# Shaping a nanobody against ADP-ribose pyrophosphatase

Target, an ADP-ribose pyrophosphatase from Actinomycetes: MTPQPETGPSDATIQRISSRIVYQNPWMQLREDEIRRPDGSQGIYSYVEKPDFALIIPVDRDGFHLVEQYRYPVSHRSWEFPQGTLPNREDGDPAELARRELAEETGLRAGRLYRLGLLYPAKGMSSQAFTVFVAQQLEVGQNSREHEEQDMRQRQFSQVDLEDMIRGGIVTDDSTIAAYMLYLLADPKRTLE

Starting nanobody: EVQLVESGGGLVQAGGSLRLFCAASGFTVSDYLMAWLRQAPGKRREWVALILRSGITLYADSVKDRFTISRDNAKNTVSLQMNSLKPEDTAIYFCARPGELRPWLWGQGTQVTVSS

Co-folded model of the target and the binder:
Amino acid sequence: MTPQPETGPSDATIQRISSRIVYQNPWMQLREDEIRRPDGSQGIYSYVEKPDFALIIPVDRDGFHLVEQYRYPVSHRSWEFPQGTLPNREDGDPAELARRELAEETGLRAGRLYRLGLLYPAKGMSSQAFTVFVAQQLEVGQNSREHEEQDMRQRQFSQVDLEDMIRGGIVTDDSTIAAYMLYLLADPKRTLE
Amino acid sequence: EVQLVESGGGLVQAGGSLRLFCAASGFTVSDYLMAWLRQAPGKRREWVALILRSGITLYADSVKDRFTISRDNAKNTVSLQMNSLKPEDTAIYFCARPGELRPWLWGQGTQVTVSS
Repeated sequence: MTPQPETGPSDATIQRISSRIVYQNPWMQLREDEIRRPDGSQGIYSYVEKPDFALIIPVDRDGFHLVEQYRYPVSHRSWEFPQGTLPNREDGDPAELARRELAEETGLRAGRLYRLGLLYPAKGMSSQAFTVFVAQQLEVGQNSREHEEQDMRQRQFSQVDLEDMIRGGIVTDDSTIAAYMLYLLADPKRTLE
Repeated sequence: EVQLVESGGGLVQAGGSLRLFCAASGFTVSDYLMAWLRQAPGKRREWVALILRSGITLYADSVKDRFTISRDNAKNTVSLQMNSLKPEDTAIYFCARPGELRPWLWGQGTQVTVSS
């Protein structure tokens, strides 16, 4: 007898009865669905559809590069790994779009980029996902550090400092913390070069 | 056994300066992230400044360029130099060794009052 997953498919899934867009703008759609639960009861489920984003972990022997980002809905600045919505292209190469986001946020180019996985930041209320990449063999790009003064909103932190910031509640971005966990778990011998 | 004790608070006029001190016992401050937080009456406690093990310092926007966190490893202390003080800086100031998993280590706090 083969093991079965605890969350496998069954007749107990929620069924969509109908769906409508209640609101939309260039960045999101708010949907309201009529649903039928497995016990036969009906209800409403509201959720947001947004374009997916990429999150990039830029790392070298001296540590991790983060950006300090202001987040309007929570009126808060937080240190985060570079992340951003892929620019209006659903069929683009996610790795090349991640390289573009890295360069725009930090001015860095990656000699090596690889995928760690896919995560959902708020799957109870949104269909949005993000793909986690690791960027290695970092070089400063021509468009950034040579043409701009040092940006106090971008900084490199050692692994010890980053982990202290997570432990201490200074890094509050859940996507950053979750991505860092994937980084740590992906290679038990992974150390800074 | 492990303890943080703040001192140096008091009354100061707007535009003035004040230096806070935090003495640690039972552990070495340079082995940890150390921070200053503050709590004004009726408000939640907020981050002010922190110093990482590496010596990197980070500041809340509201105090940036006016406050300086530092540590003295020989005396096992962390200090907060506060310049260009404003009435909005009035609060109880706490030294802390933060942790996401409790318990955080806190001092008892020291009152800073900035009069206009």

The site centres on the target's helical stretch from Val160 to Gly168, the following loop with Ile170, and strand residues including Trp79 and Phe157. The binder's CDR2 lies against Phe157 and the helix, and its CDR3 meets the helix's end. Numbering is sequential along each chain, not by an antibody scheme.

All structures and outcomes here come from computational predictions of the interface, not from measurements. Each round modifies the current lead, the best design so far, and is compared with it.

## The binder's loops along the target helix

Round 1 puts tyrosine in place of Gly99, which grazes target Arg167 and Gly168, and threonine in place of Pro103, which has no lasting contact. Is this a neutral change for predicted binding?

Result: No, it is predicted to be beneficial, and both swaps stay. Neither new residue holds onto the target. Binder Arg102 gains a backbone hydrogen bond with target Arg167, while binder Pro98 and Glu100 lose packing, so CDR3 may have settled differently.

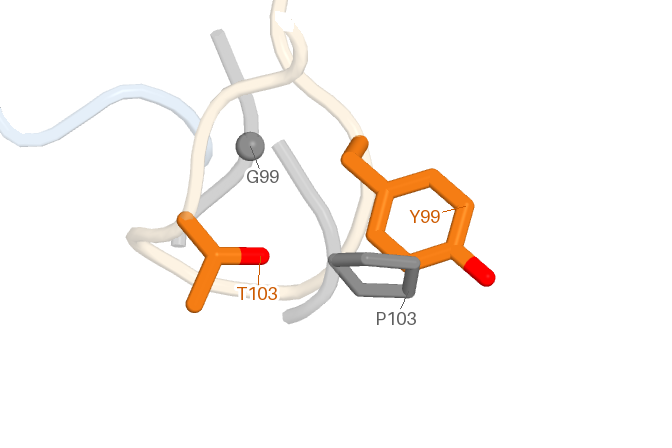
Tyrosine in place of Gly99 and threonine in place of Pro103, with old side chains gray, new ones orange and no target residue (blue in later close-ups) near enough to draw. These views use one predicted model apiece and draw its polar contacts as dashes; the discussion ignores those that don't recur across predictions.

Round 2 puts alanine in place of Arg53 and glutamate in place of Pro98, which skims target Gly168. Arg53 packs against target Val160, hydrogen-bonds through its backbone to Asp161 and salt-bridges Asp164, though near the like-charged Arg167. Does modelled recognition improve?

Result: No, predicted recognition worsens greatly. Ala53 hardly reaches the helix. Glu98 pairs with target Arg167 but crowds the acidic Asp164, probably a poor trade for the arginine's contacts.

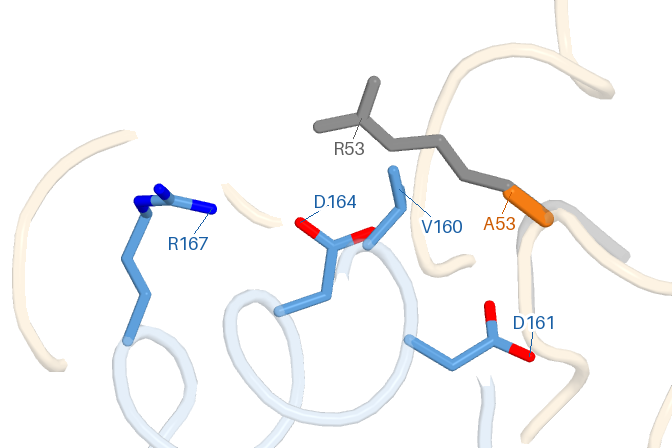
Alanine in place of Arg53, with target Val160, Asp161, Asp164 and Arg167.

Round 3 puts asparagine in place of Leu52, which rests on target Phe157, Asp161 and Met165, and alanine in place of Glu100, which brushes Arg167. Does this reduce predicted affinity?

Result: Yes, predicted affinity drops sharply, and no reliable pose emerges. A polar amide plausibly suits the greasy Phe157 and Met165 poorly, though Ala100 may contribute.

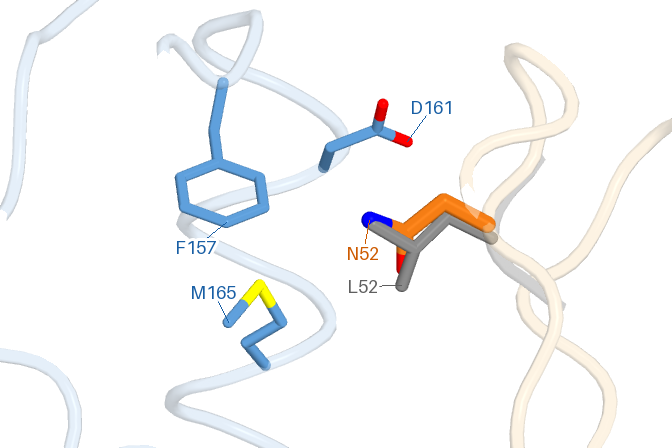
Asparagine in place of Leu52, with target Phe157, Asp161 and Met165.

Round 4 puts glycine in place of Ser30 and isoleucine in place of both Pro98 and Leu101. Ser30 has no stable contact, Pro98 skims target Gly168, and Leu101 leans on Arg167. What verdict would you expect for binding?

Result: Favourable; predicted binding goes up, and all three swaps stay. Both isoleucines pack against target Arg167, Gly30 remains uninvolved, and binder Trp47 leaves target Ile170. Covering the arginine's hydrocarbon stem may help, but no swap is tested alone.

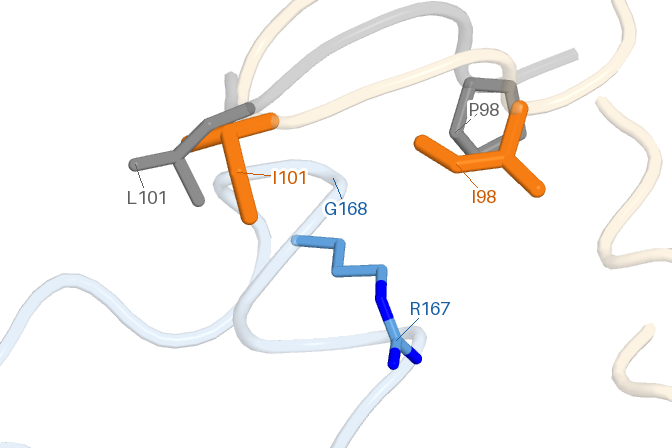
Isoleucine in place of Pro98 and Leu101, with target Arg167 and Gly168.

## From the target's strands to its loop

Round 5 puts leucine in place of Arg53, the salt-bridge partner of target Asp164, and isoleucine in place of Leu58, which lies on Trp79 and Phe157. Evaluate the effect on predicted affinity.

Result: Predicted affinity decreases. Leu53 keeps only the backbone bond to target Asp161. Ile58 exchanges target Trp79 for Met165, and binder Trp47 regains Ile170. Losing either the salt bridge or the Trp79 contact could be responsible.

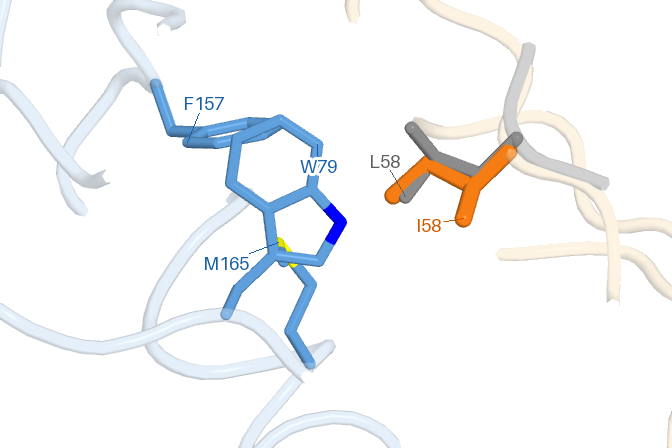
Isoleucine in place of Leu58, with target Trp79, Phe157 and Met165.

Round 6 puts tyrosine in place of Arg53, again target Asp164's partner, with asparagine in place of Ile98 and glutamine in place of Ile101, both packed against Arg167. Is this neutral for modelled binding?

Result: No, it is predicted to be very detrimental. The binder cannot be placed with confidence. Removing a positive charge and two nonpolar side chains probably costs too much at once.

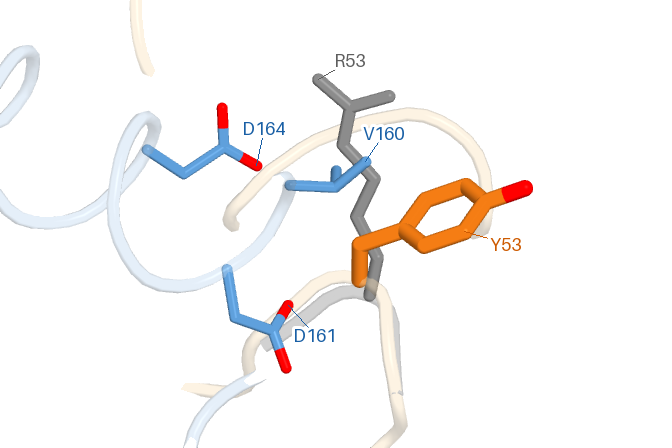
Tyrosine in place of Arg53, with target Val160, Asp161 and Asp164.

Round 7 puts serine in place of Trp104, which covers target Gly168 and Ile170. Does predicted recognition improve?

Result: No, modelled recognition becomes much worse. Ser104 loses hold of the target, and binder Ile98 and Arg102 also lose contacts around Arg167 and Gly169. The broad ring seems both to cover the target and to brace CDR3.

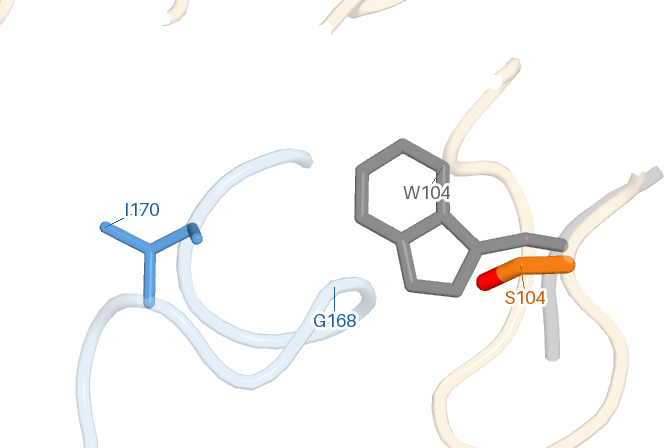
Serine in place of Trp104, with target Gly168 and Ile170.

## Around target Asp164, Arg167 and Ile170

Round 8 puts arginine in place of Leu33, which touches target Asp164, and isoleucine in place of Leu50, which touches Ile170. Does this reduce expected affinity?

Result: Yes, expected affinity falls steeply, with no trustworthy pose. Arginine might seem a match for target Asp164, but it may be too long here, or repelled by the nearby Arg167.

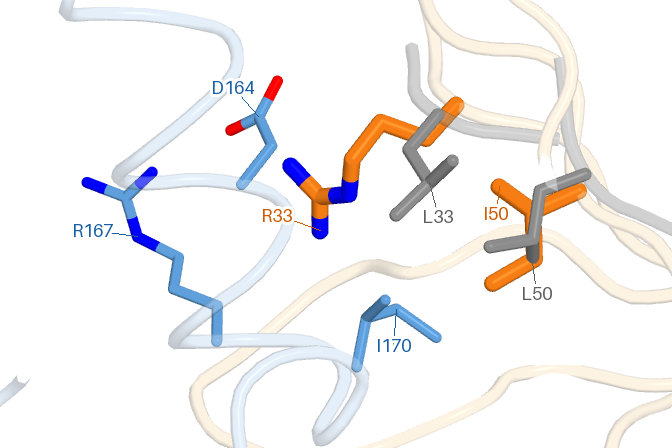
Arginine in place of Leu33 and isoleucine in place of Leu50, with target Asp164, Arg167 and Ile170.

Round 9 puts isoleucine in place of Leu50, against target Ile170, and leucine in place of Ile98, against Arg167. What is your verdict on predicted binding?

Result: Favourable; modelled binding rises, and both swaps stay. Ile50 keeps target Ile170, binder Trp47 rejoins it, and Leu98 spans Asp164 and Arg167, perhaps because it branches farther from the backbone. Ile50's acceptance here points to Arg33 as round 8's problem.

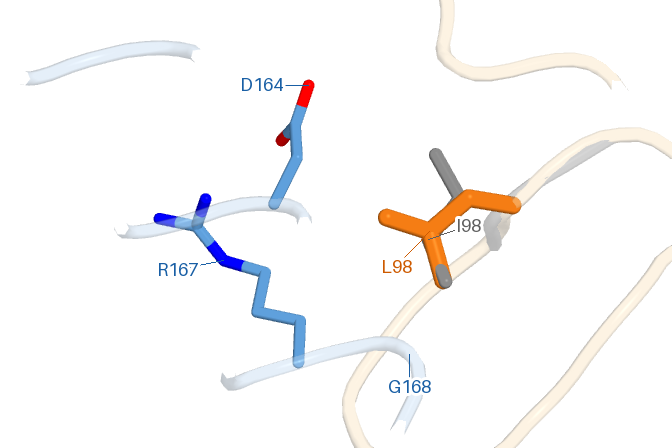
Leucine in place of Ile98, with target Asp164, Arg167 and Gly168.

Round 10 puts glutamate in place of Leu98, which spans target Asp164 and Arg167. Evaluate the effect on modelled affinity.

Result: Modelled affinity decreases. Glu98 touches both residues and salt-bridges Arg167, while binder Trp104 loses its packing on target Gly168. Repulsion from Asp164 likely helps to outweigh the new bridge.

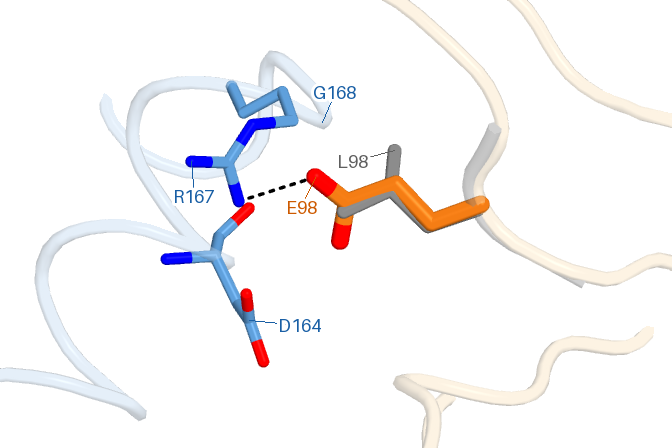
Glutamate in place of Leu98, with target Asp164, Arg167 and Gly168.

Round 11 puts leucine in place of Ile50, arginine in place of Ser54 and phenylalanine in place of Leu98. The old residues meet target Ile170, Asp161 (by a hydrogen bond), and Asp164 with Arg167, respectively. Is this neutral for predicted binding?

Result: No, it is predicted to be highly detrimental, and the pose becomes uncertain. Leu50 served in earlier leads, so suspicion falls on the bulkier Arg54 or Phe98.

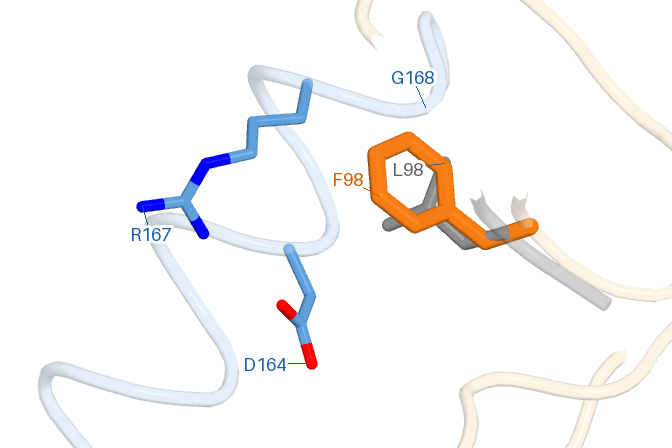
Phenylalanine in place of Leu98, with target Asp164, Arg167 and Gly168.

Round 12 puts alanine in place of Leu33, against target Asp164, and proline in place of Leu98, against Asp164 and Arg167. Does computed recognition improve?

Result: No, computed recognition worsens. Ala33 still reaches target Asp164, but Pro98 only skims the helix. Thinner packing is the likely cost.

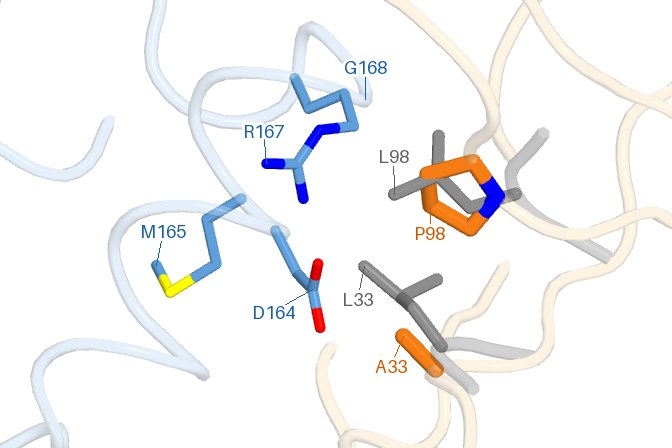
Proline in place of Leu98 and alanine in place of Leu33, with target Asp164, Met165, Arg167 and Gly168.

Round 13 puts phenylalanine in place of Ile50, which sits on target Ile170. Does this reduce predicted affinity?

Result: No, it raises predicted affinity, and Phe50 joins the current lead. The ring stays on target Ile170, which binder Leu58 now reaches and Trp47 leaves. Binder Ser54 adds a backbone hydrogen bond to target Asp161, and Trp104 bonds to the backbone of Gly168. Fuller packing may seat both loops better.

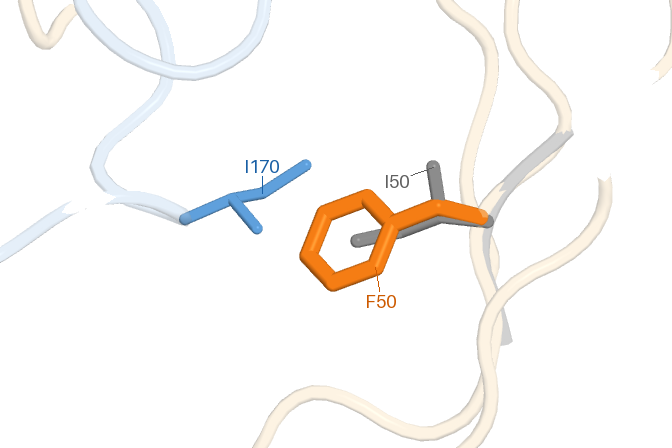
Phenylalanine in place of Ile50, with target Ile170.

## The helix, its end and the neighbouring aromatics

Round 14 puts isoleucine in place of Leu52, on target Phe157, Asp161 and Met165, and serine in place of Arg53, which grips Val160, Asp161 and Asp164. What verdict would you give for modelled binding?

Result: Unfavourable; predicted binding falls a long way. Ile52 misses target Phe157, Ser53 scarcely meets the helix, and binder Leu33 and Leu98 both lose Asp164. The two swaps together appear to loosen the wider interface.

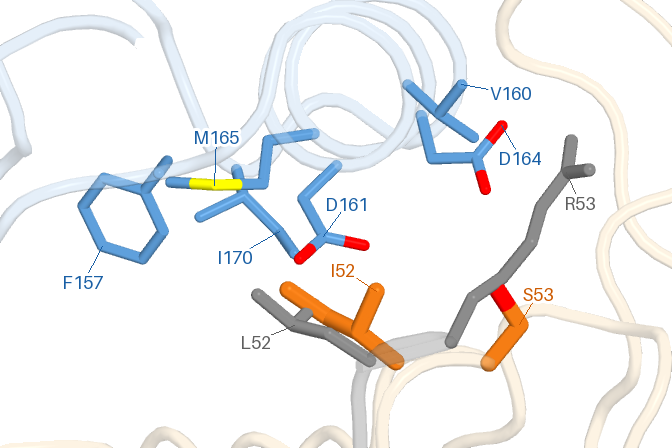
Isoleucine in place of Leu52 and serine in place of Arg53, with target Phe157, Val160, Asp161, Asp164, Met165 and Ile170.

Round 15 puts tyrosine in place of Glu100, which brushes target Arg167, and lysine in place of Arg102. That arginine hydrogen-bonds to the backbone of target Ile166, Arg167 and Val171 and rests on Gly169. Evaluate the effect on expected affinity.

Result: Expected affinity decreases. Tyr100 remains peripheral. Lys102 keeps the target Arg167 and Gly169 contacts but loses Ile166 and Val171, suggesting that arginine's forked tip matters beyond its charge.

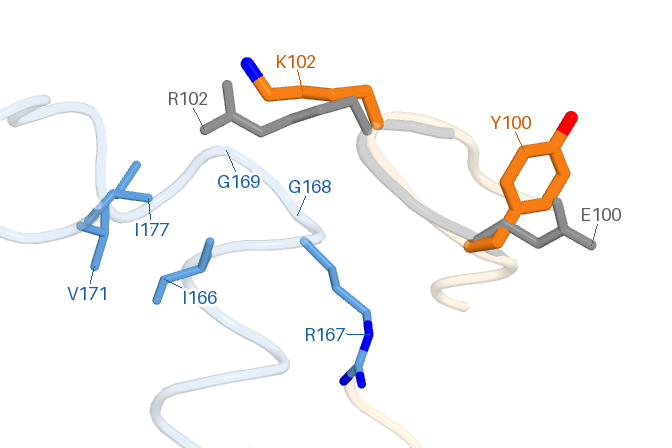
Lysine in place of Arg102 and tyrosine in place of Glu100, with target Ile166, Arg167, Gly168, Gly169, Val171 and Ile177.

Round 16 puts lysine in place of Ser54, whose side chain and backbone hydrogen-bond to target Asp161. Is this neutral for computed binding?

Result: Yes, it is predicted to be about neutral, and the current lead keeps serine. Lys54 retains the backbone bond and packs against target Val160 and Asp161, perhaps offsetting the lost hydroxyl.

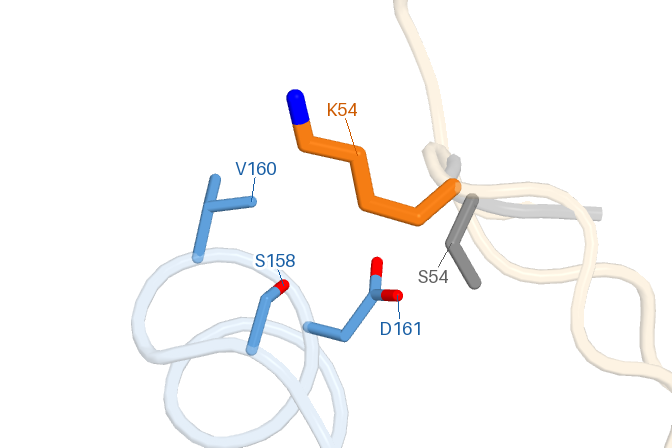
Lysine in place of Ser54, with target Ser158, Val160 and Asp161.

Round 17 puts arginine in place of Leu52, on target Phe157, Asp161 and Met165, and threonine in place of Ser54, bonded to Asp161. Does predicted recognition improve?

Result: No, predicted recognition is far poorer, with no dependable pose. Position 54 accepts lysine, so a charge forced against target Phe157 and Met165 is the likelier cause, although threonine is untested alone.

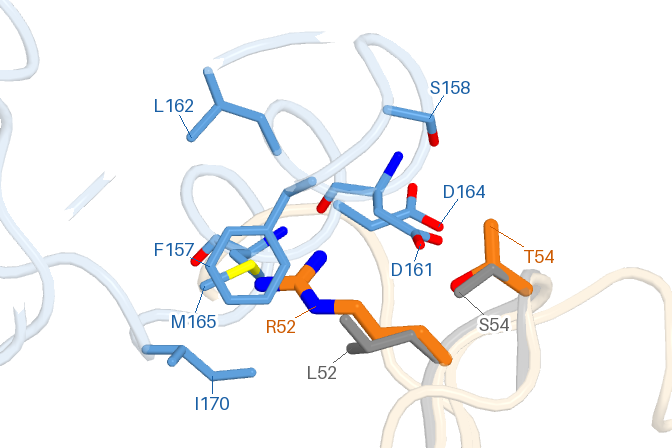
Arginine in place of Leu52 and threonine in place of Ser54, overlaid on the current lead's pose, with target Phe157, Asp161, Asp164, Met165 and their neighbours.

Round 18 puts arginine in place of Leu33, on target Asp164 and Ile170, and tyrosine in place of Leu58, on Trp79, Phe157 and Ile170. Does this reduce modelled affinity?

Result: Yes, modelled affinity drops greatly, and no convincing pose is found. Arg33 also features in round 8's loss, so this result cannot settle whether Tyr58 fits.

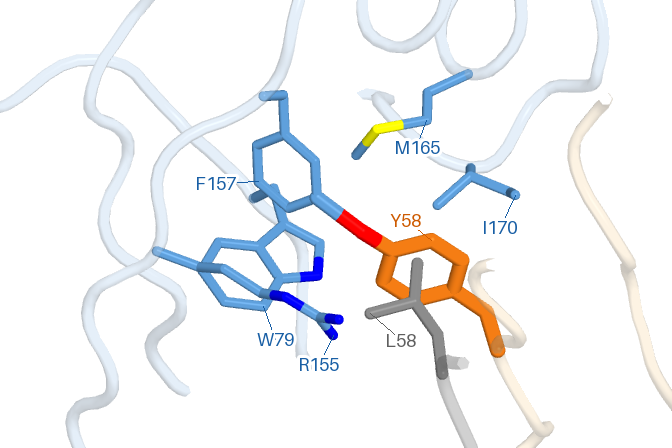
Tyrosine in place of Leu58, with target Trp79, Arg155, Phe157, Met165 and Ile170.

## What this target wants

The best design comes from round 13 and carries Gly30, Phe50, Leu98, Tyr99, Ile101 and Thr103. It is predicted to bind far better than the starting nanobody, with a confidently modelled interface.

Its sequence: EVQLVESGGGLVQAGGSLRLFCAASGFTVGDYLMAWLRQAPGKRREWVAFILRSGITLYADSVKDRFTISRDNAKNTVSLQMNSLKPEDTAIYFCARLYEIRTWLWGQGTQVTVSS

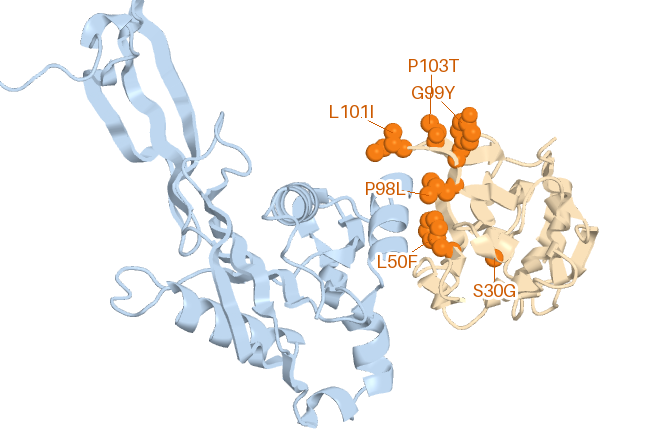
The final complex, with the target pale blue, the binder pale orange and side chains that differ from the start as orange spheres.

The predictions favor nonpolar cover for target Trp79, Phe157, Met165 and Ile170, supplied by binder leucines at 33, 52 and 58 and phenylalanine at 50. They favor leucine at 98 across target Asp164 and Arg167, and tryptophan at 104 over Gly168.

Among polar contacts, they favor binder Arg53 paired with target Asp164, and Arg102 bonded to the backbone at the helix's end. Binder position 54 accepts serine or lysine beside target Asp161.

The clearest things to avoid are glutamate at binder position 98 and a small serine at 104. The predictions also disfavor arginine at 33, polar or charged residues at 52, and replacing Arg53 or Arg102, although those swaps always come with others.